An arginine on a loop of the bacterial small ribosomal subunit protein bS16 stood out in the site: the starting minibinder met it with backbone hydrogen bonds, a salt bridge and a leucine side chain all at once. Around it lay a strongly basic surface with a few hydrophobic patches. Every structure and every effect on binding described here was predicted by computation, and none was measured.

Target sequence: MAVKLRLRRLGRKKRPFYRIIATDSRAPRDGRFIEEIGHYNPLTHPETVSVQEDRALYWLGVGATPSKTVRNILSRQGIILKFDLKKQGVAEEKITEELRKWEVLQIERAKRLEAKKESERERRKKAKQESAKAETAGEVEKTAAAQPETAVKSETPAEKPEAPAAETSDENK

Starting binder sequence: GEEELMKAISKAFDAYYIENQPKYWKGVDVEGMSDDELDAYDTKVYDALYDEFYPIVEEMEREAEEAEAAQ

Predicted structure:
């Protein structure tokens, strides 16, 4: 039995709403899934996730394979962490504490990502303004005279690949 | 509410999908496909059938909106 945890589309074509189901990959001709364990609405702010945690943990425990998207959903809900801690035999009180710590870290990561996105938007906005100014300045400089040519050559910013830290889960292709 | 409507739609579509999906598997070499290929093809079939069913979804949504507005 090759049970998978997958999304199934519901709702409108451009307004996706998803069911999270357990299904047997090797029995597609039945058309029946084994169980619906939740649903996911990516269009709400924040995204709405409703997962029957006990059912998700059960299927993970029997070896069900979540799709990439379902795994990401379960990870964001802390269910993957909870499953791993339960497998290690960690006491329930400690599991609750570890989940609270993890939740705080997710909030901090979200704040950093928003700050980073805002900083990048500001830089792109400034780069656009500087490019417009450079075009105007180039027009004036063209009428004046062109002089320091050789110094410009060494100014090429190194766009070397300097990604010191890989994203943990997104390296998954 | 909306949760009740989505449950009704999913129940109606599940019946439609079960009845209509076998024709898309006719002649398909299931034995020669990996689990990932089976899942991808099944998703295509599901989505295609949902698109065929979608006028019913719109009708159910319209009826629910009218019922709410009439109250």
């Amino acid at each position: 039995m090759a049970v998978k945890l997958r999304l199934r589309r519901l709702g409108r074509k451009k307004r996706p709403f998803y069911r999270i189901i357990a299904t047997d990959s090797r029995a597609p001709r039945d058309g029946r899934f084994i169980e619906e364990i939740g649903h996911y609405n990516p269009l709400t702010h924040p995204e709405t996730v409703s997962v029957q945690e006990d059912r998700a943990l059960y299927w993970l425990g029997v070896g069900a394979t979540p799709s990439k998207t379902v795994r990401n959903i379960l990870s964001r809900q802390g269910i993957i962490l909870k499953f791993d801690l339960k497998k290690q035999g960690v006491a329930e009180e400690k599991i609750t504490e570890e989940l609270r710590k993890w939740e705080v870290l997710q909030i901090e990561r979200a704040k950093r990502l928003e700050a980073k996105k805002e900083s990048e938007r500001e830089r792109r906005k400034k780069a656009k303004q500087e490019s417009a100014k450079a075009e105007t300045a180039g027009e004036v400089e063209k009428t004046a005279a062109a002089q320091p040519e050789t110094a410009v050559k060494s100014e090429t910013p190194a766009e070397k690949p300097e990604a010191p830290a890989a994203e943990t889960s997104d390296e998954n292709k | 509410g909306e949760e009740e409507l989505m449950k009704a739609i999913s129940k109606a579509f599940d019946a439609y999908y079960i009845e209509n999906q076998p024709k898309y598997w006719k002649g398909v070499d299931v034995e020669g496909m990996s689990d990932d290929e089976l899942d991808a093809y099944d998703t295509k079939v599901y989505d295609a059938l949902y698109d065929e069913f979608y006028p019913i979804v719109e009708e159910m949504e319209r009826e629910a909106e009218e019922a709410e507005a009439a109250q």

That arginine was the target's R26. The 71-residue binder consisted of two helices joined by a loop. Its first helix covered target L10, F17, R19 and the stretch from P28 to F33, its loop cradled R26, and its second helix ran past target K4, R6, R8, R9 and R12. Each mutant was made from the incumbent, the best design so far, and compared with it.

## Mutant 1: S10E, D35Y

S10E with D35Y gave a predicted loss. In the starting binder, S10 in the first helix lay against target L10 and R19, while D35 in the second formed a salt bridge with target R26. Tyrosine could not supply that charge, a plausible cost, but the mutant was not placed reliably enough to show its contacts.

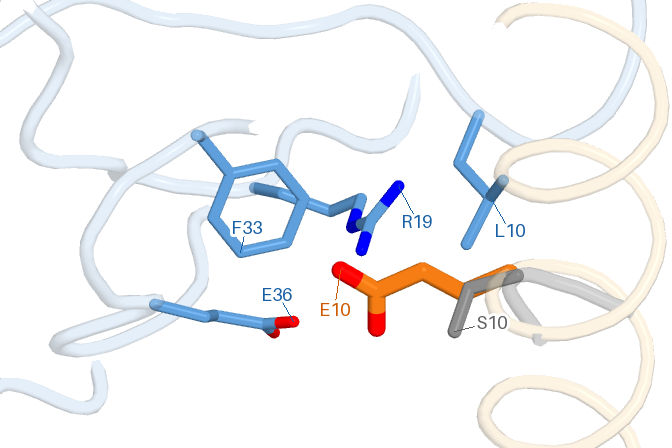
S10E near target L10, R19, F33 and E36, with the mutant overlaid on the earlier pose (old side chain gray, new one orange, target residues blue). Only one of the repeated predictions is pictured each time, with dashes for its possible hydrogen bonds; a bond that most other predictions lack is treated as absent in the text.

## Mutant 2: E31D, D47I, E61Q

The combination of E31D, D47I and E61Q underperformed in silico. Binder E31 in the loop had only grazed target R26. In the second helix, D47 had made a backbone hydrogen bond with target R9, and E61 a salt bridge with target R12. Removing acids opposite a basic surface may have hurt, although no dependable pose emerged to support this.

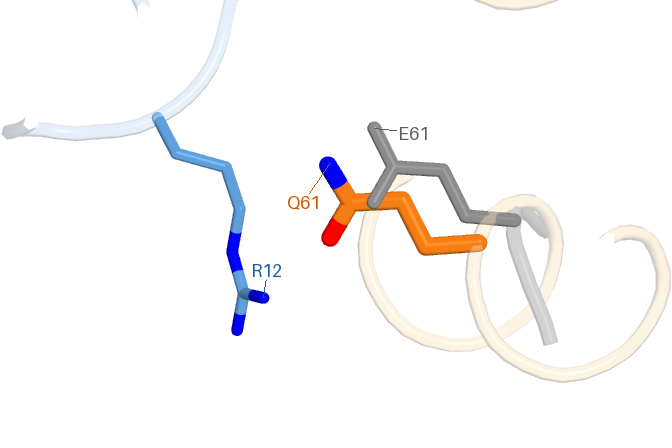
The binder's E61Q mutation beside target R12.

## Mutant 3: S10E

On its own, S10E left predicted binding about the same. The glutamate kept serine's packing against target L10 and R19 and added a salt bridge to R19, but it also approached the negative charge of target E36. Attraction and repulsion may have cancelled. The starting design remained the incumbent, and D35Y became the likelier cause of the first mutant's loss.

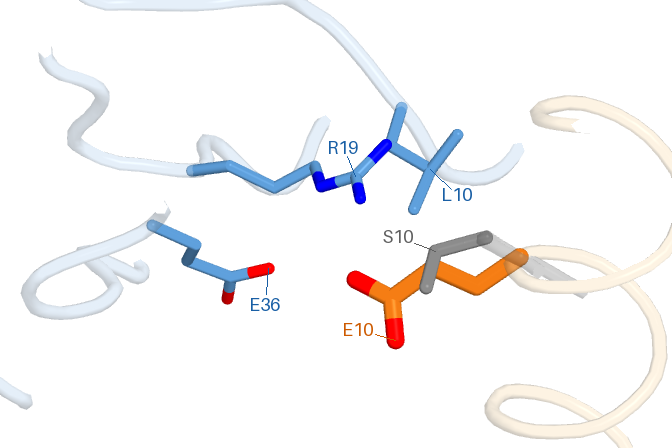
S10E among target L10, R19 and E36.

## Mutant 4: T43S

T43S made no appreciable difference to the calculation and was not kept. The threonine, in the binder's second helix, had brushed target R6 and R8, and serine brushed only R6, so the missing methyl group seemed to matter little. Elsewhere, binder M6 and I9 lost their packing against target F17 and L10, respectively, without evident cost.

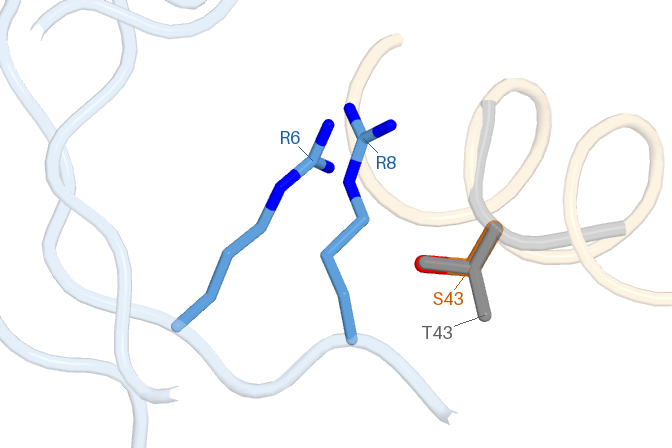
T43S opposite target R6 and R8.

## Mutant 5: P22R, L38M

Together, P22R and L38M were about neutral in silico, and the incumbent stood. Binder position 22 remained at the fringe of target R29. Where L38 had rested against target R26, methionine only skimmed S25 and R26. Binder Q21 lost its hydrogen bond to the backbone of target P28, perhaps offset by new contacts from binder D39 to target R6 and binder Y50 to target R9.

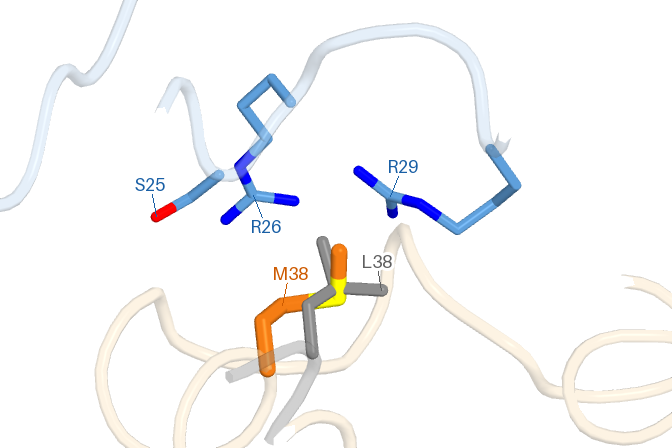
L38M near target S25, R26 and R29.

## Mutant 6: E61W

E61W produced a predicted gain and was carried forward. Late in the binder's second helix, the glutamate had both packed against target R12 and formed a salt bridge with it. Tryptophan retained only the packing. A broad aromatic ring can cover an arginine side chain and attract its positive charge, which may have been worth more than an exposed ion pair.

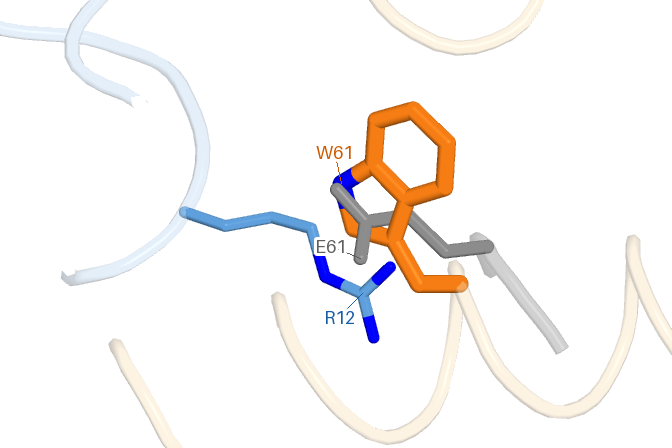
E61W alongside target R12.

## Mutant 7: Q21V, T43S, D47N

Q21V, T43S and D47N were jointly favored by the calculation, and all entered the incumbent. The contacts did not explain why. Binder Q21 had hydrogen-bonded to the backbone of target P28 and R29 and packed against G31, whereas valine made only glancing contact with that loop. Serine preserved the hydrogen bond that T43 now made to target R6, and N47 gave up a marginal contact with target R9.

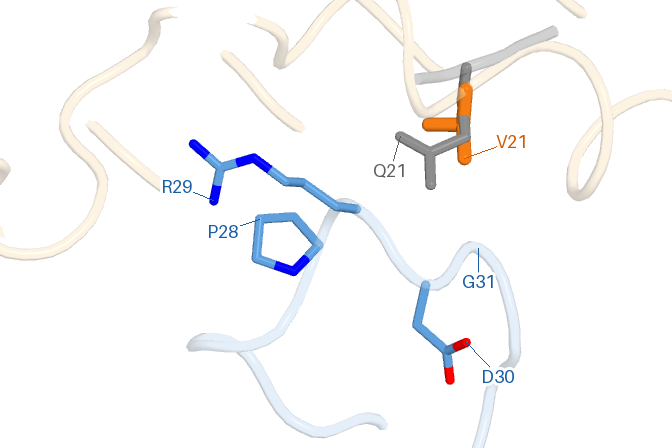
Q21V beside target P28, R29, D30 and G31.

## Mutant 8: L38D, E58D, W61F

The mutant carrying L38D, E58D and W61F was disfavored by the calculation. Binder D38 traded packing against target R26 for salt bridges with K4 and R29, and the binder's loop lost backbone hydrogen bonds to target R26 and R29. The shorter D58 no longer bridged to target R12, while F61 still lay against it. The new ion pairs apparently failed to compensate, though no mutation could be blamed individually.

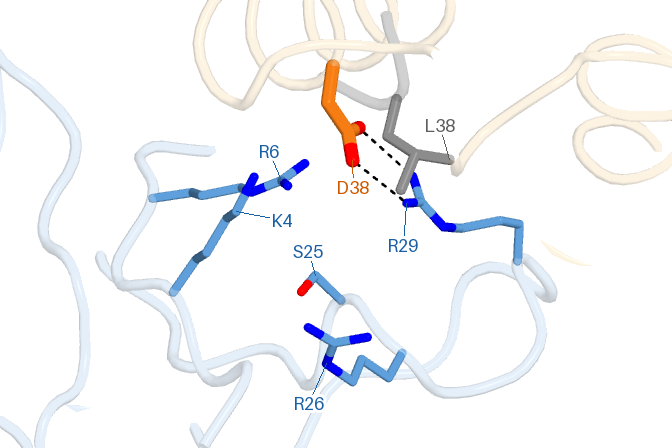
L38D with target K4, R6, S25, R26 and R29.

## Mutant 9: L38I, D39E, Y46I

L38I, D39E and Y46I brought a large predicted loss. All sat in the binder's second helix. Position 38 let go of target R26, position 39 lost its salt bridges to target K4 and R6, and isoleucine reproduced neither the packing of Y46 against target R8 and R9 nor its hydrogen bond to the R9 backbone. Binder D42 also lost its bridge to target R8. Since net charge was unchanged, side-chain shape and reach probably mattered here.

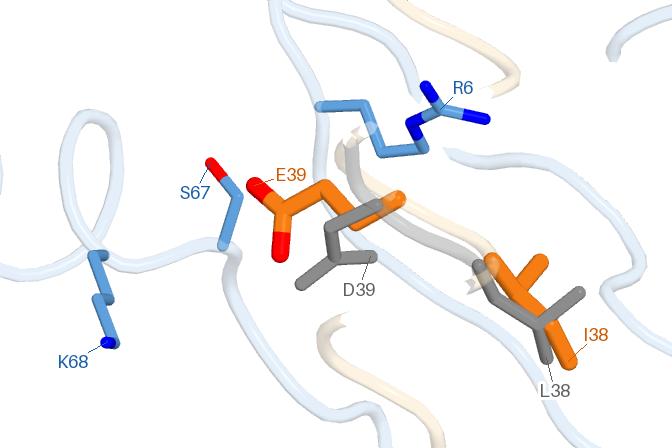
D39E and L38I with target R6, S67 and K68, the old binder overlaid on the new pose.

## Mutant 10: D14L, E31A, E65Q

With D14L, E31A and E65Q, the binder underperformed badly in silico. Its D14 had formed a salt bridge with target R19, and leucine settled against target F33 instead. E65Q removed a salt bridge to target R12, while position 31 stayed peripheral to target R26. The lost ion pairs, along with a less negative binder overall, offered the likeliest explanation.

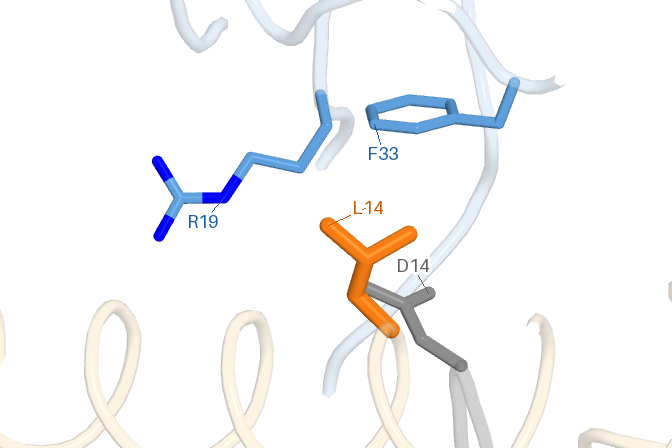
D14L near target R19 and F33.

## Mutant 11: P22L, E31I

Pairing P22L with E31I led to a predicted loss. Leucine packed against target R29, which proline had scarcely reached, and I31 had no lasting contact with the target. However, binder W25 and V28 lost their backbone hydrogen bonds to R29, and binder I18 came away from target G31. The added packing may have come at the expense of the fit around the binder's loop.

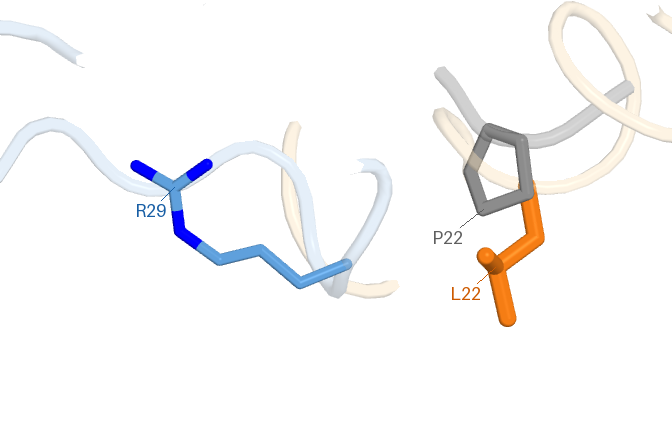
P22L next to target R29.

## Mutant 12: D35E, Y54F, W61E

D35E, Y54F and W61E were disfavored as a set by the calculation. Binder E35 maintained the salt bridge to target R26. F54 still lay against target R12 and K13 but lacked the hydroxyl that had bonded to the K13 backbone. The restored E61 paired with target R12 while binder E58 and E65 ceased to, suggesting that the acids competed for an arginine that tryptophan had left available.

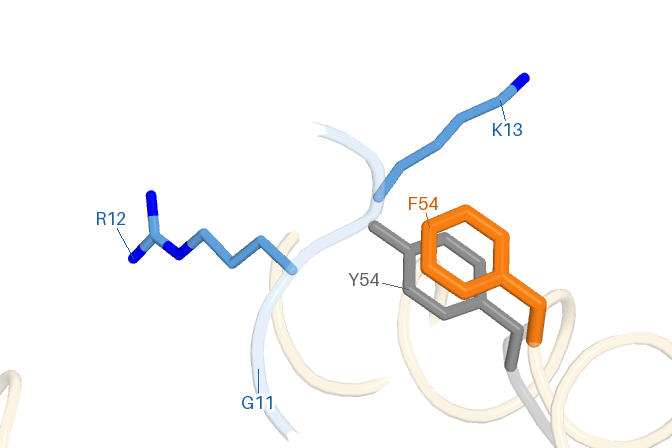
Y54F beside target G11, R12 and K13.

## Mutant 13: S10E, D35Y

Applied to the current incumbent, S10E and D35Y again underperformed in silico, this time with interpretable contacts. Binder Y35 packed against target A2 and R26 in place of the salt bridge. E10 touched target L10 and approached E36, but lost serine's hydrogen bond to target R19 without forming an ion pair. Backbone hydrogen bonds from binder W25 and V28 to target R29 also disappeared. Packing seemed a poor substitute for these polar contacts.

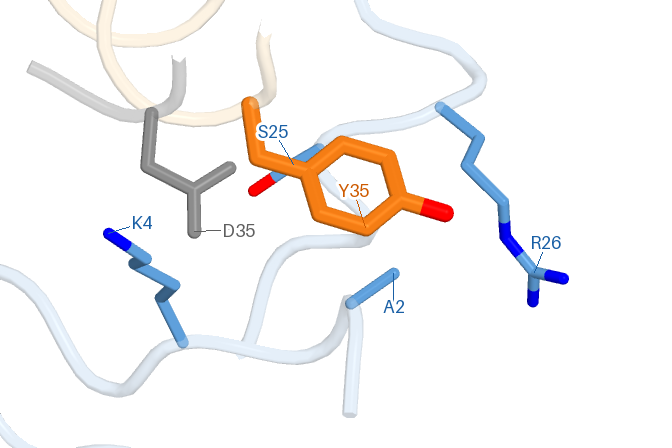
D35Y among target A2, K4, S25 and R26.

## Mutant 14: I9V, S10E, V57I

The mutant with I9V, S10E and V57I outperformed the incumbent in silico and replaced it. Binder V9 packed against target L10, where I9 had lacked a stable contact. E10 lay against target L10, F17 and R19 and formed a salt bridge with R19, though it was still near E36. Binder I57 and W61 closed onto target G11, and Y50 onto target K13. Closer packing from both helices plausibly helped, but the individual contributions were not separated.

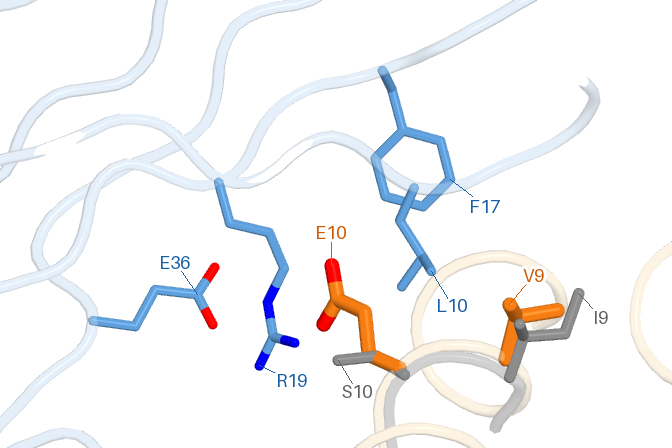
S10E and I9V with target L10, F17, R19 and E36.

## Mutant 15: I18E, A40L, Y46F

I18E, A40L and Y46F were strongly disfavored by the calculation, which gave no trustworthy pose. Binder I18 had packed against target G31 and R32, A40 had made no persistent contact, and Y46 had hydrogen-bonded to the backbone of target R9. Placing a charge at a packing position and removing the tyrosine hydroxyl were both credible causes.

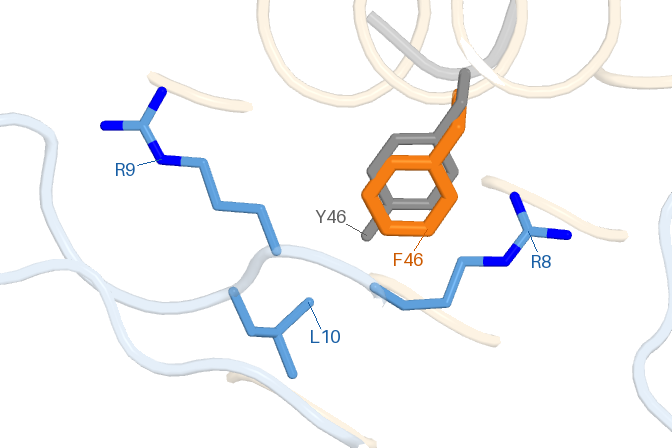
Y46F near target R8, R9 and L10.

## Mutant 16: M6I, V30I

M6I and V30I yielded a predicted gain, and both joined the incumbent. Binder I6 rested against target F17 as methionine had. In the loop, I30 kept its backbone hydrogen bond to target R26 and its contact with P28, while its other packing shifted from R26 to R29. The larger side chain may have fitted this target loop better, but M6I could also have contributed.

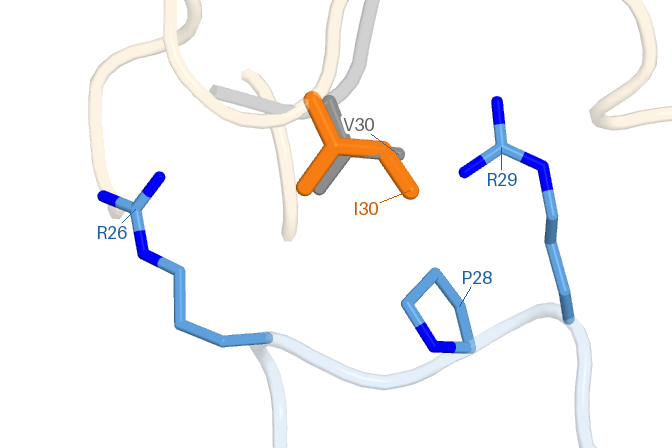
V30I beside target R26, P28 and R29.

## Mutant 17: E31K, D35N, D36K

For E31K, D35N and D36K, the result was a large predicted loss, with no reliable placement of the binder. Its E31 had been marginal and D36 had lacked a steady partner, but D35 had held the salt bridge to target R26. Neutralizing that acid and adding lysines nearby probably made this region much less compatible with the basic target.

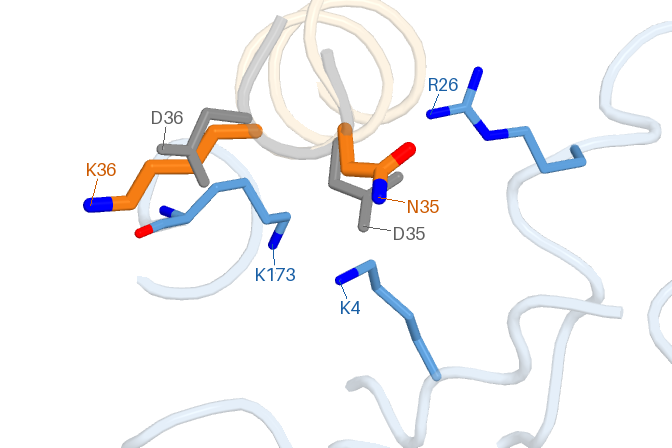
D35N and D36K with target K4, R26 and K173, the mutant overlaid on the earlier pose.

## Mutant 18: Y17S, P22A, R62Q

Y17S, P22A and R62Q underperformed by a wide margin in silico. Binder Y17 had covered target G31, whereas P22 and R62 had only brushed target R29 and R12, respectively. Glycine leaves backbone exposed for a ring to lie against, so losing the tyrosine was a reasonable suspect. The mutant's pose was too uncertain to confirm it, and replacing proline might also have altered the binder's shape.

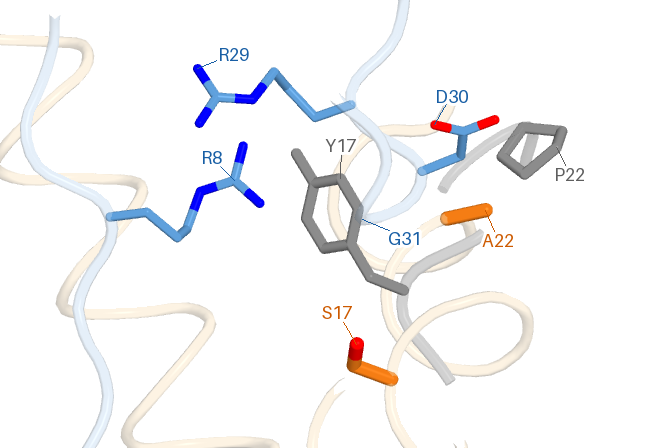
Y17S and P22A with target R8, R29, D30 and G31.

## The final design and what the target wanted

The best design was mutant 16, whose predicted binding was far better than that of the start. It carried M6I, I9V, S10E, Q21V, V30I, T43S, D47N, V57I and E61W, and its interface was modelled with confidence.

Final binder sequence: GEEELIKAVEKAFDAYYIENVPKYWKGVDIEGMSDDELDAYDSKVYNALYDEFYPIIEEMWREAEEAEAAQ

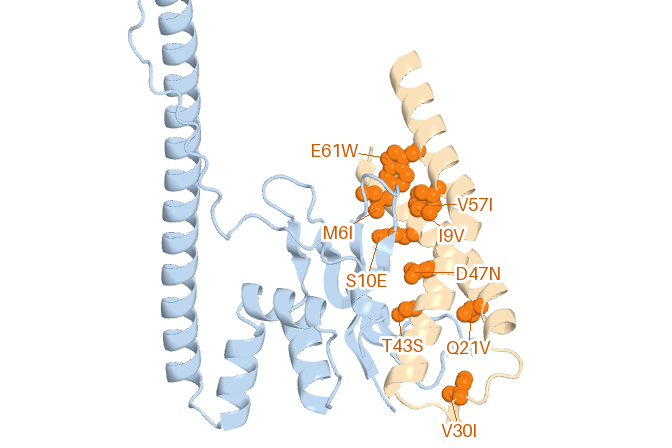
The whole final complex, with the target pale blue, the binder pale orange and the side chains that differ from the start as orange spheres.

The predictions favored acids placed within reach of the target's basic side chains: binder E10 and D14 at target R19, D35 at R26, D39 at K4, D42 at R6 and R8, D51 at K13, and E58 and E65 at R12. Among these, they favored tyrosines at binder positions 46, 50 and 54, which combined packing with hydrogen bonds to the target backbone. Tryptophan at binder position 61, against target R12, was the only gain traced to a single mutation.

Nonpolar contacts completed the preferred interface: binder I6 on target F17, V9 and F13 on L10, Y17 and I18 on G31, W25 and I30 on P28 and R29, L38 on R26, and I57 on G11. The backbone of the binder's loop held target R26 and R29 through hydrogen bonds.

The calculations argued against removing the binder's acids at positions 14 and 35, adding lysines around its loop, replacing Y17, Y46 or Y54, and trading the loop's hydrogen bonds for new side-chain contacts. Those cautions came from combined mutations, so they applied more firmly to regions than to any single residue.